# Nanobody mutations against a fungal 4'-phosphopantetheinyl transferase domain

The target was a 4'-phosphopantetheinyl transferase domain-containing protein from Agaricomycetes, and the binder was a 118-residue nanobody, numbered sequentially along its chain.

Target sequence: MTILGIGVDLVHIPRIAALISRRTEAKFAAKILSRVEYAQWNALRQSASTSPFAPAVGEGGGESQKNYESKEFGSAHPTQPEIEAARVRFLAVRWGVKEAAYKAMYPYARATWKELSYTSLTATSKPRVEYLPTRSSPDRMENKIGNLHVSVSHDGEYVYASVLAESAS

Starting design: QVQLVEYGGGSVQAGGYLRLSCVASGSTSSILLMGWYRQAPGKERELVASIFSGGRTNYADSVKGRFTISRDNAKNTVYLQMNSLKPEDTAVYYCAAILDDGAFRTYWGQGTQVTVSS

Here is the predicted structure of the unmutated complex.
């Protein structure tokens, strides 16, 4: 294993909130999130429950269908302000992770926001940063990028991300 | 920590149906959103359907009216009922969970193959 670099980033969450307020939230999210991340972020919203199917349990099922819901999955129903805060935190974490990833990969790769995703593809529950370059060439330095290991910590209004990049070979 | 296991994948002919299930275990009280994503060879993983802790659901336009996401909180299980299946629905289907644990970690299952033949 060869370490290509280590990157860190410290994010003050109110700074992210301020960036959002100067442009639409959706435009900011579309800039920094991959397609999968954007879909996840977009799903973090509460809307009118007029879907003909999703919480239909509450319609006819509330009285005849029984509430078999346990409290283990989302035991508390978050308020609208809590959802809005969660959406900002989601963005702040991905901002910090991607800034740290860029620093760890430079100069071997100059990844864009959309080429990076903060996800895990394994059942081990250890998160990873996925790097999927959109322009490929067998001879580019980006082919030297192997695993991107990530750790995120948070305290109060701050998010701290660290990324270690190892070589493919 | 959260573990996700998918069940129910397989092969069907166009127009058929399948039901996927995803059983969550571990620290499930932190789950804010669960959903189904799919990835066809050479394509990016895309959202199929999601269910928010408050019960709200979302669907990709390509599956609206054909797929239904639902949950059984007593079993910590989320289901995807897939009706009127088309060859373009062929993909590996992944269950995913987003936690509100400050780091907003995302957990994925191992995936289950769905193949729809014409």
């Amino acid at each position: 294993m060869t370490i290509l670099g280590i990157g860190v980033d410290l994010v003050h969450i109110p700074r992210i909130a301020a960036l959002i307020s100067r442009r639409t939230e959706a435009k900011f999210a579309a800039k920094i999130l991959s397609r999968v991340e954007y879909a996840q972020w977009n799903a973090l919203r509460q809307s009118a429950s007029t879907s003909p199917f999703a919480p239909a349990v509450g319609e006819g099922g509330g009285e005849s269908q029984k509430n078999y819901e346990s409290k283990e999955f989302g035991s508390a129903h978050p308020t609208q302000p809590e959802i809005e805060a969660a959406r900002v935190r989601f963005l702040a974490v991905r901002w910090g992770v991607k800034e740290a990833a860029y620093k760890a990969m430079y100069p071997y790769a100059r990844a864009t926001w959309k080429e990076l995703s903060y996800t895990s593809l394994t059942a081990t529950s250890k998160p990873r940063v996925e790097y999927l370059p959109t322009r490929s060439s067998p001879d580019r330095m980006e082919n030297k990028i192997g695993n991107l290991h990530v750790s995120v910590s948070h305290d109060g209004e701050y998010v701290y991300a660290s990324v270690l990049a190892e070589s493919a070979s | 920590q959260v573990q996700l296991v998918e069940y129910g994948g397989g092969s069907v002919q166009a127009g058929g149906y399948l039901r996927l299930s995803c059983v969550a275990s571990g620290s499930t009280s932190s789950i804010l959103l669960m959903g189904w994503y799919r990835q066809a060879p050479g394509k990016e993983r895309e959202l199929v359907a999601s269910i928010f802790s408050g019960g709200r659901t979302n669907y990709a336009d390509s599956v609206k009216g054909r797929f239904t996401i639902s949950r059984d909180n007593a079993k910590n299980t989320v289901y995807l009922q897939m009706n009127s299946l088309k060859p373009e629905d062929t993909a590996v289907y992944y269950c995913a969970a987003i936690l509100d644990d400050g780091a907003f970690r995302t957990y994925w299952g191992q995936g289950t193959q769905v193949t729809v033949s014409s």

The starting nanobody used all three CDRs and part of its framework. CDR1 lay against target Ala43, Leu44 and Phe73, while CDR2's Phe52 reached target Leu44, Pro78 and Ile83. In CDR3, Phe104 rested on target Ala86, Arg89 and Phe90. Salt bridges joined binder Asp100 to target Arg89 and framework Glu44 to target Arg35.

All structures and binding effects here came from computation, not experiment. Each candidate was compared with its parent, the best design up to that point.

## Leu33Ser + Gly54Asn + Asp101Arg

Leu33Ser + Gly54Asn + Asp101Arg ranked worse and gave no reliable pose. In the parent, CDR1's Leu33 touched target Ala43 and Leu44, whereas binder Gly54 and Asp101 made little contact. Shrinking the leucine may have cost hydrophobic packing, but its effect was not isolated.

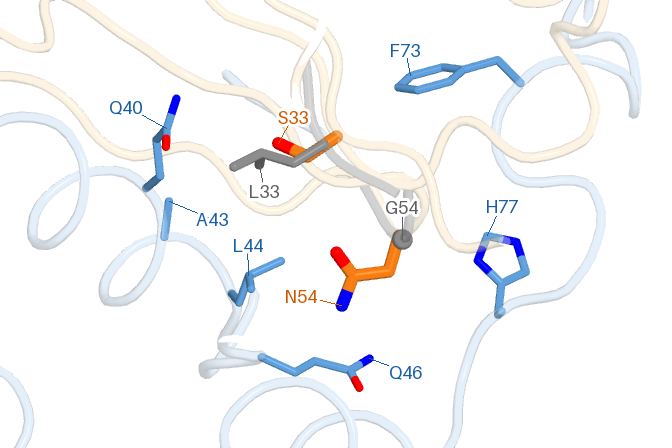
Gly54Asn and Leu33Ser overlaid on the parent pose near target Ala43, Leu44 and His77, with old side chains gray, new ones orange and target residues blue. The close-ups each come from a single predicted structure, whose polar contacts are dashed; only those that persist from model to model count as bonds in the text.

## Leu32Ile + Arg105Ser

With Leu32Ile + Arg105Ser, predicted binding improved, and this candidate became the parent. CDR1's Ile32 still met target Leu44, and CDR3's Ser105 still met target Pro127. These unchanged contacts did not explain the gain.

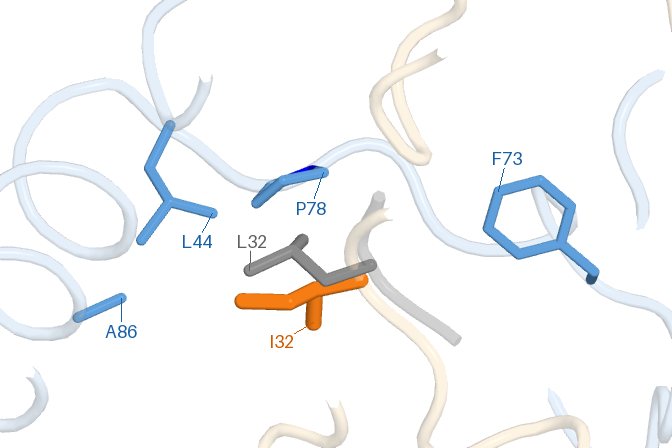
Leu32Ile beside target Leu44, Phe73, Pro78 and Ala86.

## Ser50Tyr + Ser53Leu + Ile98Tyr + Phe104Met

Ser50Tyr + Ser53Leu + Ile98Tyr + Phe104Met ranked far worse, with no dependable placement. Both CDR2 serines had only grazed the target. In CDR3, Ile98 had contacted target Gln40, and Phe104 had lain against target Leu44, Ala86, Arg89 and Phe90. Crowding from the larger residues or loss of the aromatic ring could have been responsible.

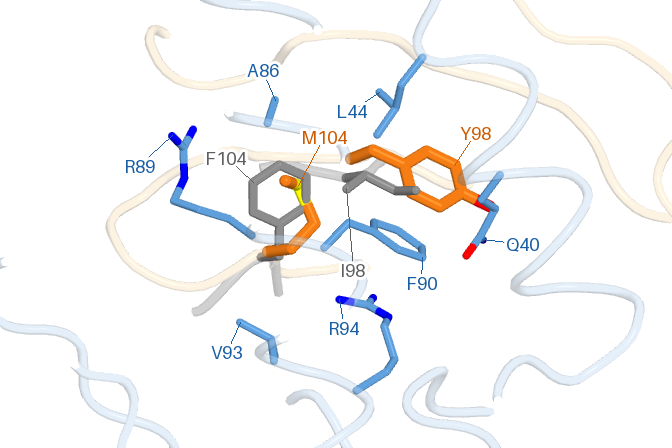
Phe104Met and Ile98Tyr overlaid on the parent pose near target Gln40, Arg89 and Phe90.

## Gly54Asn + Asp100Trp + Gly102Asp

Predicted affinity increased with Gly54Asn + Asp100Trp + Gly102Asp, and all three were carried forward. The pose shifted, and CDR3's position 100 traded its salt bridge to target Arg89 for tryptophan contacts with target Pro78, Glu82 and Ala86. Binder Asp102 hydrogen-bonded to target Arg89 through its backbone and to the backbone of target His154, while CDR2's Asn54 stayed peripheral. The broader CDR3 contact plausibly outweighed the lost charge pair.

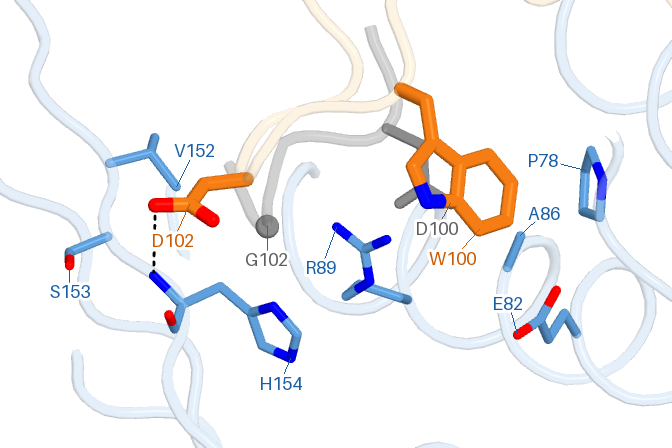
Gly102Asp and Asp100Trp among target Pro78, Glu82, Arg89 and His154.

## Leu33Asn

Leu33Asn was predicted to destabilize the complex greatly. Leucine's nonpolar contact with target Ala43 became a hydrogen bond to that residue's backbone. The pose moved, and CDR2's Phe52 and Arg56 lost contact with target Ser47 and Thr50, respectively. In this parent, the new bond apparently did not repay the rearrangement.

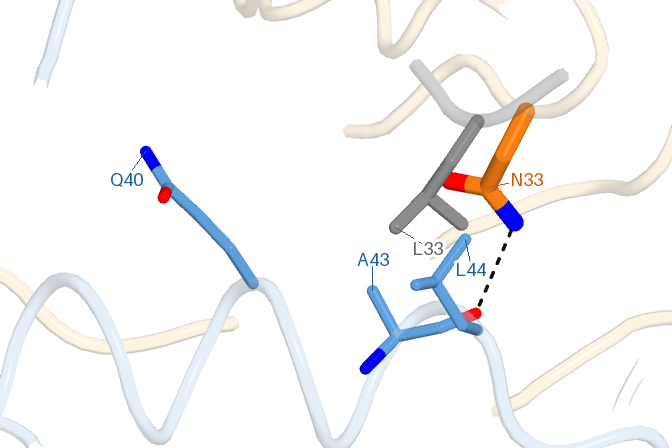
Leu33Asn beside target Gln40, Ala43 and Leu44.

## Thr28Arg + Ile31Ser + Arg56Asn + Thr106Asn

Predicted binding was much weaker for Thr28Arg + Ile31Ser + Arg56Asn + Thr106Asn, and its pose was uncertain. Binder Thr28 had been marginal, but Ile31 had leaned on target Phe73, Arg56 had hydrogen-bonded to target Thr50, and Thr106 had made a backbone hydrogen bond to target Ser120. Serine would cover the Phe73 ring poorly, one possible cause among several.

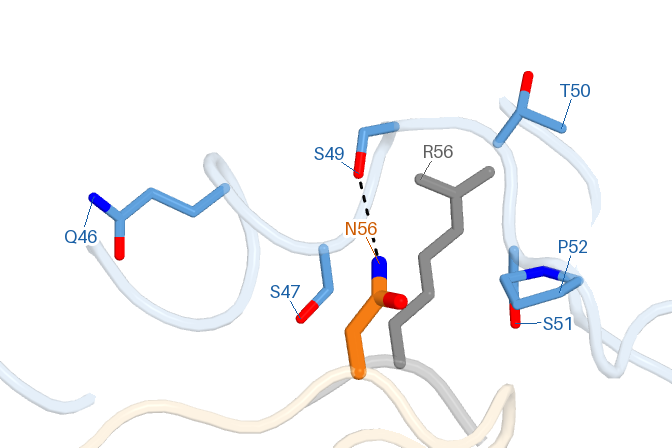
Arg56Asn near target Gln46, Ser47 and Thr50.

## Arg56Ile + Asn58His + Asp102Asn

Arg56Ile + Asn58His + Asp102Asn reduced predicted binding. In CDR2, Ile56 could not reproduce arginine's hydrogen bond to target Thr50, although His58 preserved the bond to target Gln46. CDR3's Asn102 still touched target His154 but lost the bonds to it and to target Arg89. The thinner polar network may account for the decline.

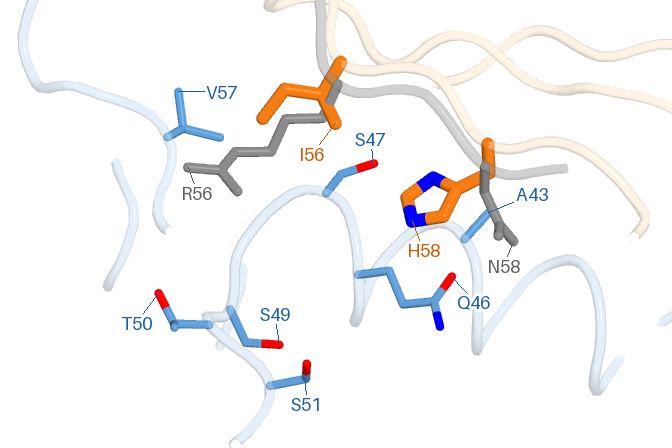
Arg56Ile and Asn58His near target Ala43, Gln46, Ser47 and Thr50.

## Leu33Asn + Arg56Ser + Asp101Arg + Thr106Ser

Leu33Asn + Arg56Ser + Asp101Arg + Thr106Ser ranked far better and became the parent. In a shifted pose, binder Asn33 stayed against target Ala43, Ser56 hydrogen-bonded to target Ser47 instead of Thr50, and Ser106 bonded to target Arg94 instead of Ser120. Binder Arg101 gave up a backbone bond to target Arg89, while CDR1's Ser29 gained backbone pairing with target Gly74 and Ser75.

Leu33Asn alone had been strongly unfavorable, so its effect seemed to depend on the accompanying mutations. No single change could be credited.

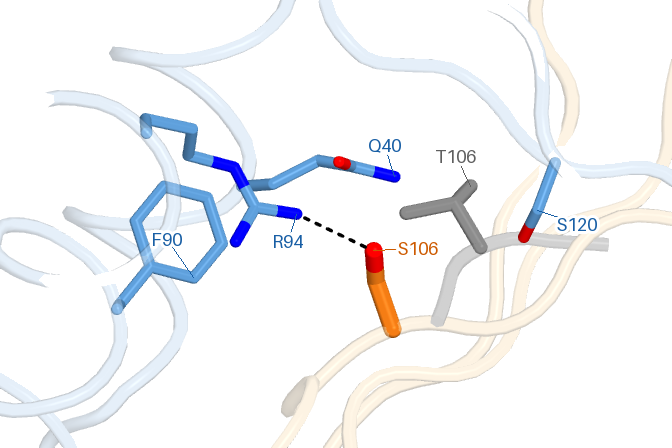
Thr106Ser among target Gln40, Phe90, Arg94 and Ser120.

## Asn54Phe + Trp100Met + Ser106Tyr

Predicted affinity decreased with Asn54Phe + Trp100Met + Ser106Tyr. The nanobody adopted a different pose, with its Phe54 at target Pro14, Met100 at target Ile13 and Tyr106 at target Glu82. Lost were binder Asn54's hydrogen bonds to target Ser47 and Ser49, Trp100's contacts along target Ala76 to Pro78, and Ser106's bond to target Arg94. These may together have held the earlier orientation.

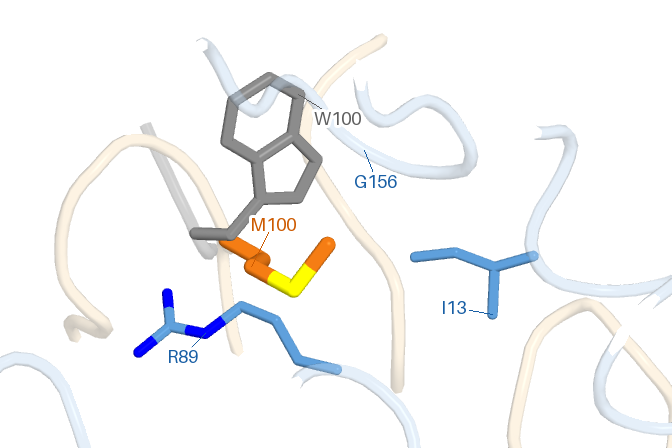
Trp100Met near target Ile13, Arg89 and Gly156, with the parent overlaid on the new pose.

## Ile31Phe + Trp100Thr + Arg101Trp

Ile31Phe + Trp100Thr + Arg101Trp ranked worse, and the pose shifted. Binder Phe31 still met target Phe73 but lost its backbone pairing with target Gly74. The smaller Thr100 retained target Pro78 and Glu82 but released Ala76, His77 and Arg89. Binder Trp101 found no stable partner, so a tryptophan one position along did not appear to compensate.

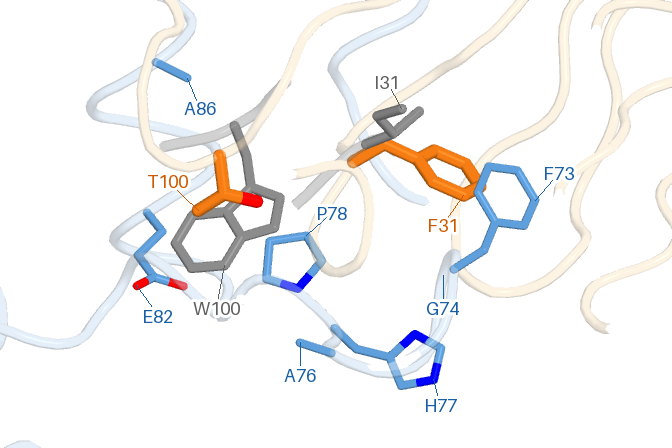
Trp100Thr and Ile31Phe near target Phe73, Gly74, Pro78 and Glu82.

## Ser29Arg + Ser30Tyr + Phe52Tyr + Ser56Gly

Ser29Arg + Ser30Tyr + Phe52Tyr + Ser56Gly left predicted binding essentially unchanged, and the parent was retained. Binder Arg29 kept backbone pairing with target Ser75 and Ala76, which needs no particular side chain, and Tyr30 settled against target Ala76. Binder Tyr52 stayed on target Ala43, while Gly56 lost the bond to target Ser47. Small gains and losses may have cancelled.

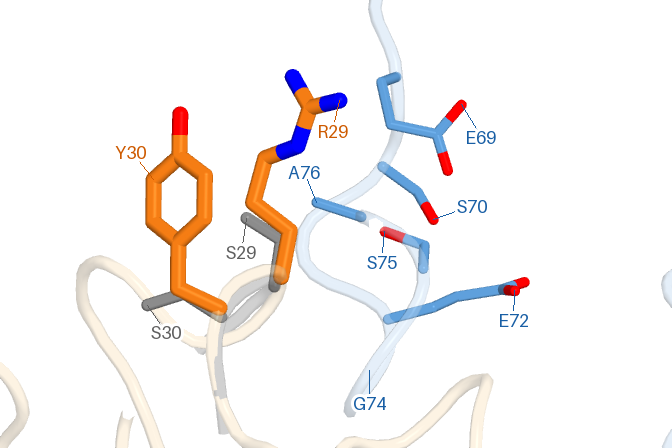
Ser29Arg and Ser30Tyr near target Glu69, Gly74, Ser75 and Ala76.

## Ser53Gly + Phe104Leu

Ser53Gly + Phe104Leu ranked about level with the parent and was not adopted. CDR2's Gly53 lost serine's contact with target Gly74. CDR3's Leu104 preserved both the backbone bond to target Arg94 and the contact with target Val152, suggesting that an aliphatic side chain could serve in this pose.

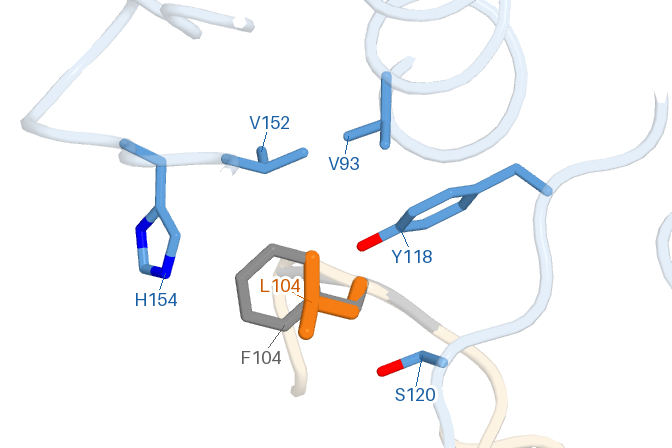
Phe104Leu among target Val93, Ser120, Val152 and His154.

## Ile31Trp + Ile32Pro + Tyr107Met

For Ile31Trp + Ile32Pro + Tyr107Met, predicted binding fell sharply, and no convincing pose emerged. Binder Ile32 and Tyr107 had only brushed the target, but Ile31 had engaged target Phe73 and Gly74. A bulky indole followed by a rigid proline may have distorted CDR1.

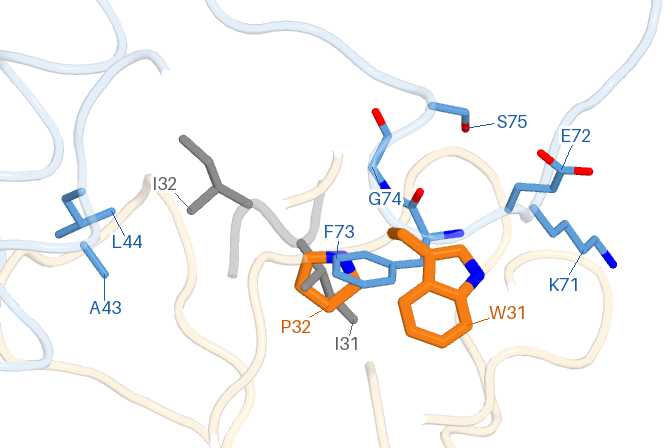
Ile32Pro and Ile31Trp overlaid on the parent pose near target Leu44, Phe73 and Gly74.

## Asn54Ile + Ile98Leu

Asn54Ile + Ile98Leu ranked far worse and could not be placed reliably. Isoleucine lacks the amide through which binder Asn54 had bonded to target Ser47 and Ser49. Leucine branches differently from binder Ile98, which had fitted against target Gln40 and Leu44. Either change could have mattered.

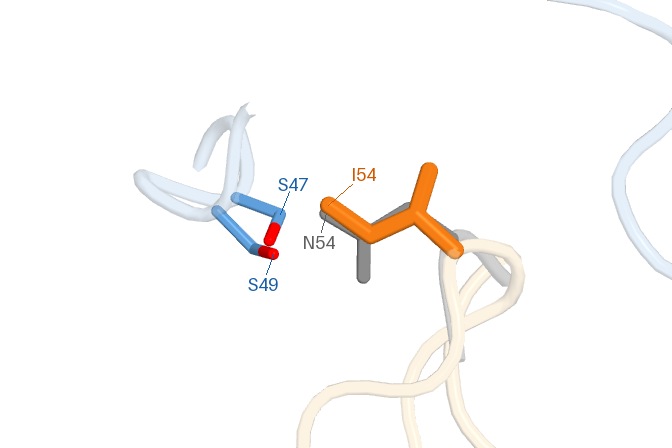
Asn54Ile overlaid on the parent pose beside target Ser47 and Ser49.

## Ala103Val

Ala103Val was predicted to stabilize the complex and was carried forward. CDR3's alanine had touched target His154, whereas valine nestled against target Leu44, Arg89 and Phe90 and made a backbone bond to target Arg94. Neighboring binder Phe104 gained contacts with target Ile13, Arg89 and Val93. Better hydrophobic filling probably outweighed the backbone bonds that binder Trp100 and Asp102 lost to target Arg89.

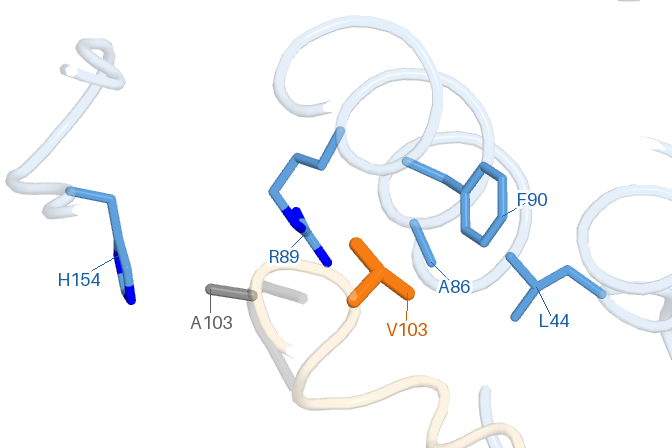
Ala103Val among target Leu44, Arg89, Phe90 and His154.

## Phe52Tyr

Predicted affinity held roughly steady with Phe52Tyr, so the parent stood. The CDR2 ring remained on target Ala43, and its packing with target Arg45 became a hydrogen bond, apparently an even exchange.

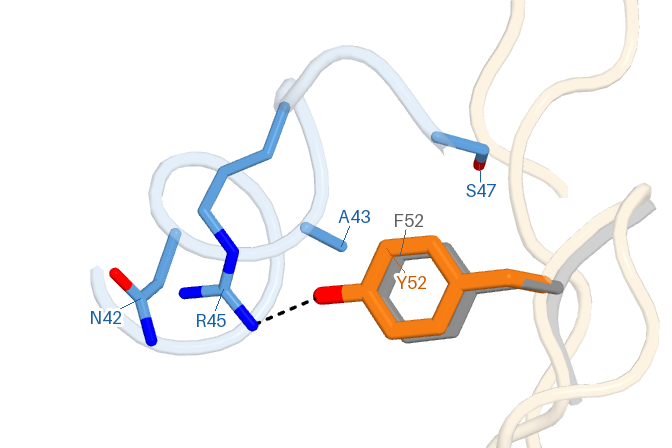
Phe52Tyr beside target Ala43, Arg45 and Ser47.

## Ser106Tyr

Ser106Tyr made predicted binding much weaker. CDR3's serine had bonded to the backbone of target Tyr118 and touched Thr119, whereas tyrosine lay against target Gln40 and Phe90. The pose shifted, separating binder Asn33, Ile98 and Val103 from target Ala43, Gln40 and Leu44, respectively. The ring was probably too large for this position.

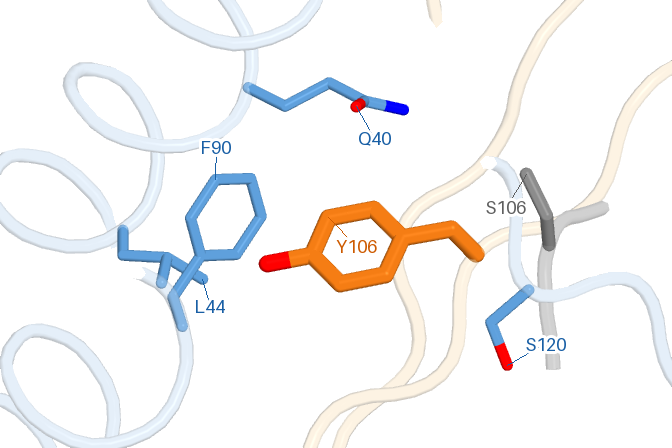
Ser106Tyr near target Gln40, Leu44 and Phe90, with the parent overlaid on the new pose.

## The final design

The best design was the Ala103Val candidate, which ranked far better than the start and had a confidently predicted interface. It carried Leu32Ile + Leu33Asn + Gly54Asn + Arg56Ser + Asp100Trp + Asp101Arg + Gly102Asp + Ala103Val + Arg105Ser + Thr106Ser.

Final sequence: QVQLVEYGGGSVQAGGYLRLSCVASGSTSSIINMGWYRQAPGKERELVASIFSNGSTNYADSVKGRFTISRDNAKNTVYLQMNSLKPEDTAVYYCAAILWRDVFSSYWGQGTQVTVSS

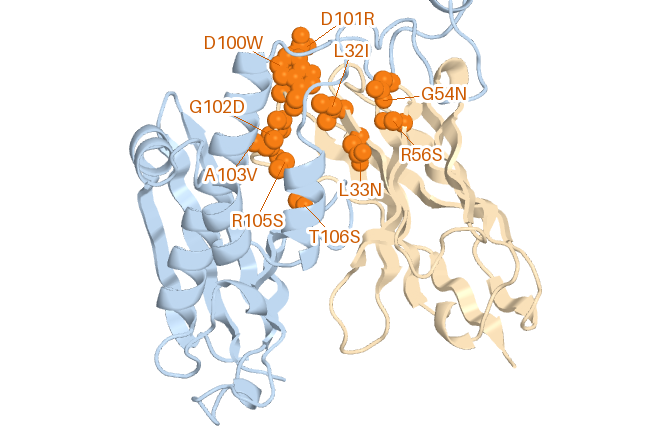
The final complex, with the target pale blue, the binder pale orange and side chains that differ from the start as orange spheres.

## What this target wants from a binder

The predictions favored a largely hydrophobic CDR3: Ile98 against target Gln40 and Leu44, a broad Trp100 over target Ala76 to Pro78 and Glu82, Val103 beside target Leu44 and Phe90, and Phe104 against target Ile13, Val93 and Val159. Binder position 106 suited a small polar residue, with serine reaching the backbone of target Tyr118.

Elsewhere, the favored design paired its CDR1 backbone with target Gly74 to Ala76 and set Ile31 against target Phe73. Binder position 52 accepted phenylalanine or tyrosine beside target Ala43. The framework added Tyr37 and Trp108 against target Val36 and Gln40, and Glu44's salt bridge to target Arg35.

The predictions argued against tyrosine at binder position 106 and against introducing Asn33 without its accompanying mutations. Less certainly, because these were only tested in combination, they disfavored replacing binder Ile31 or Ile98, shrinking Trp100, or making position 54 hydrophobic.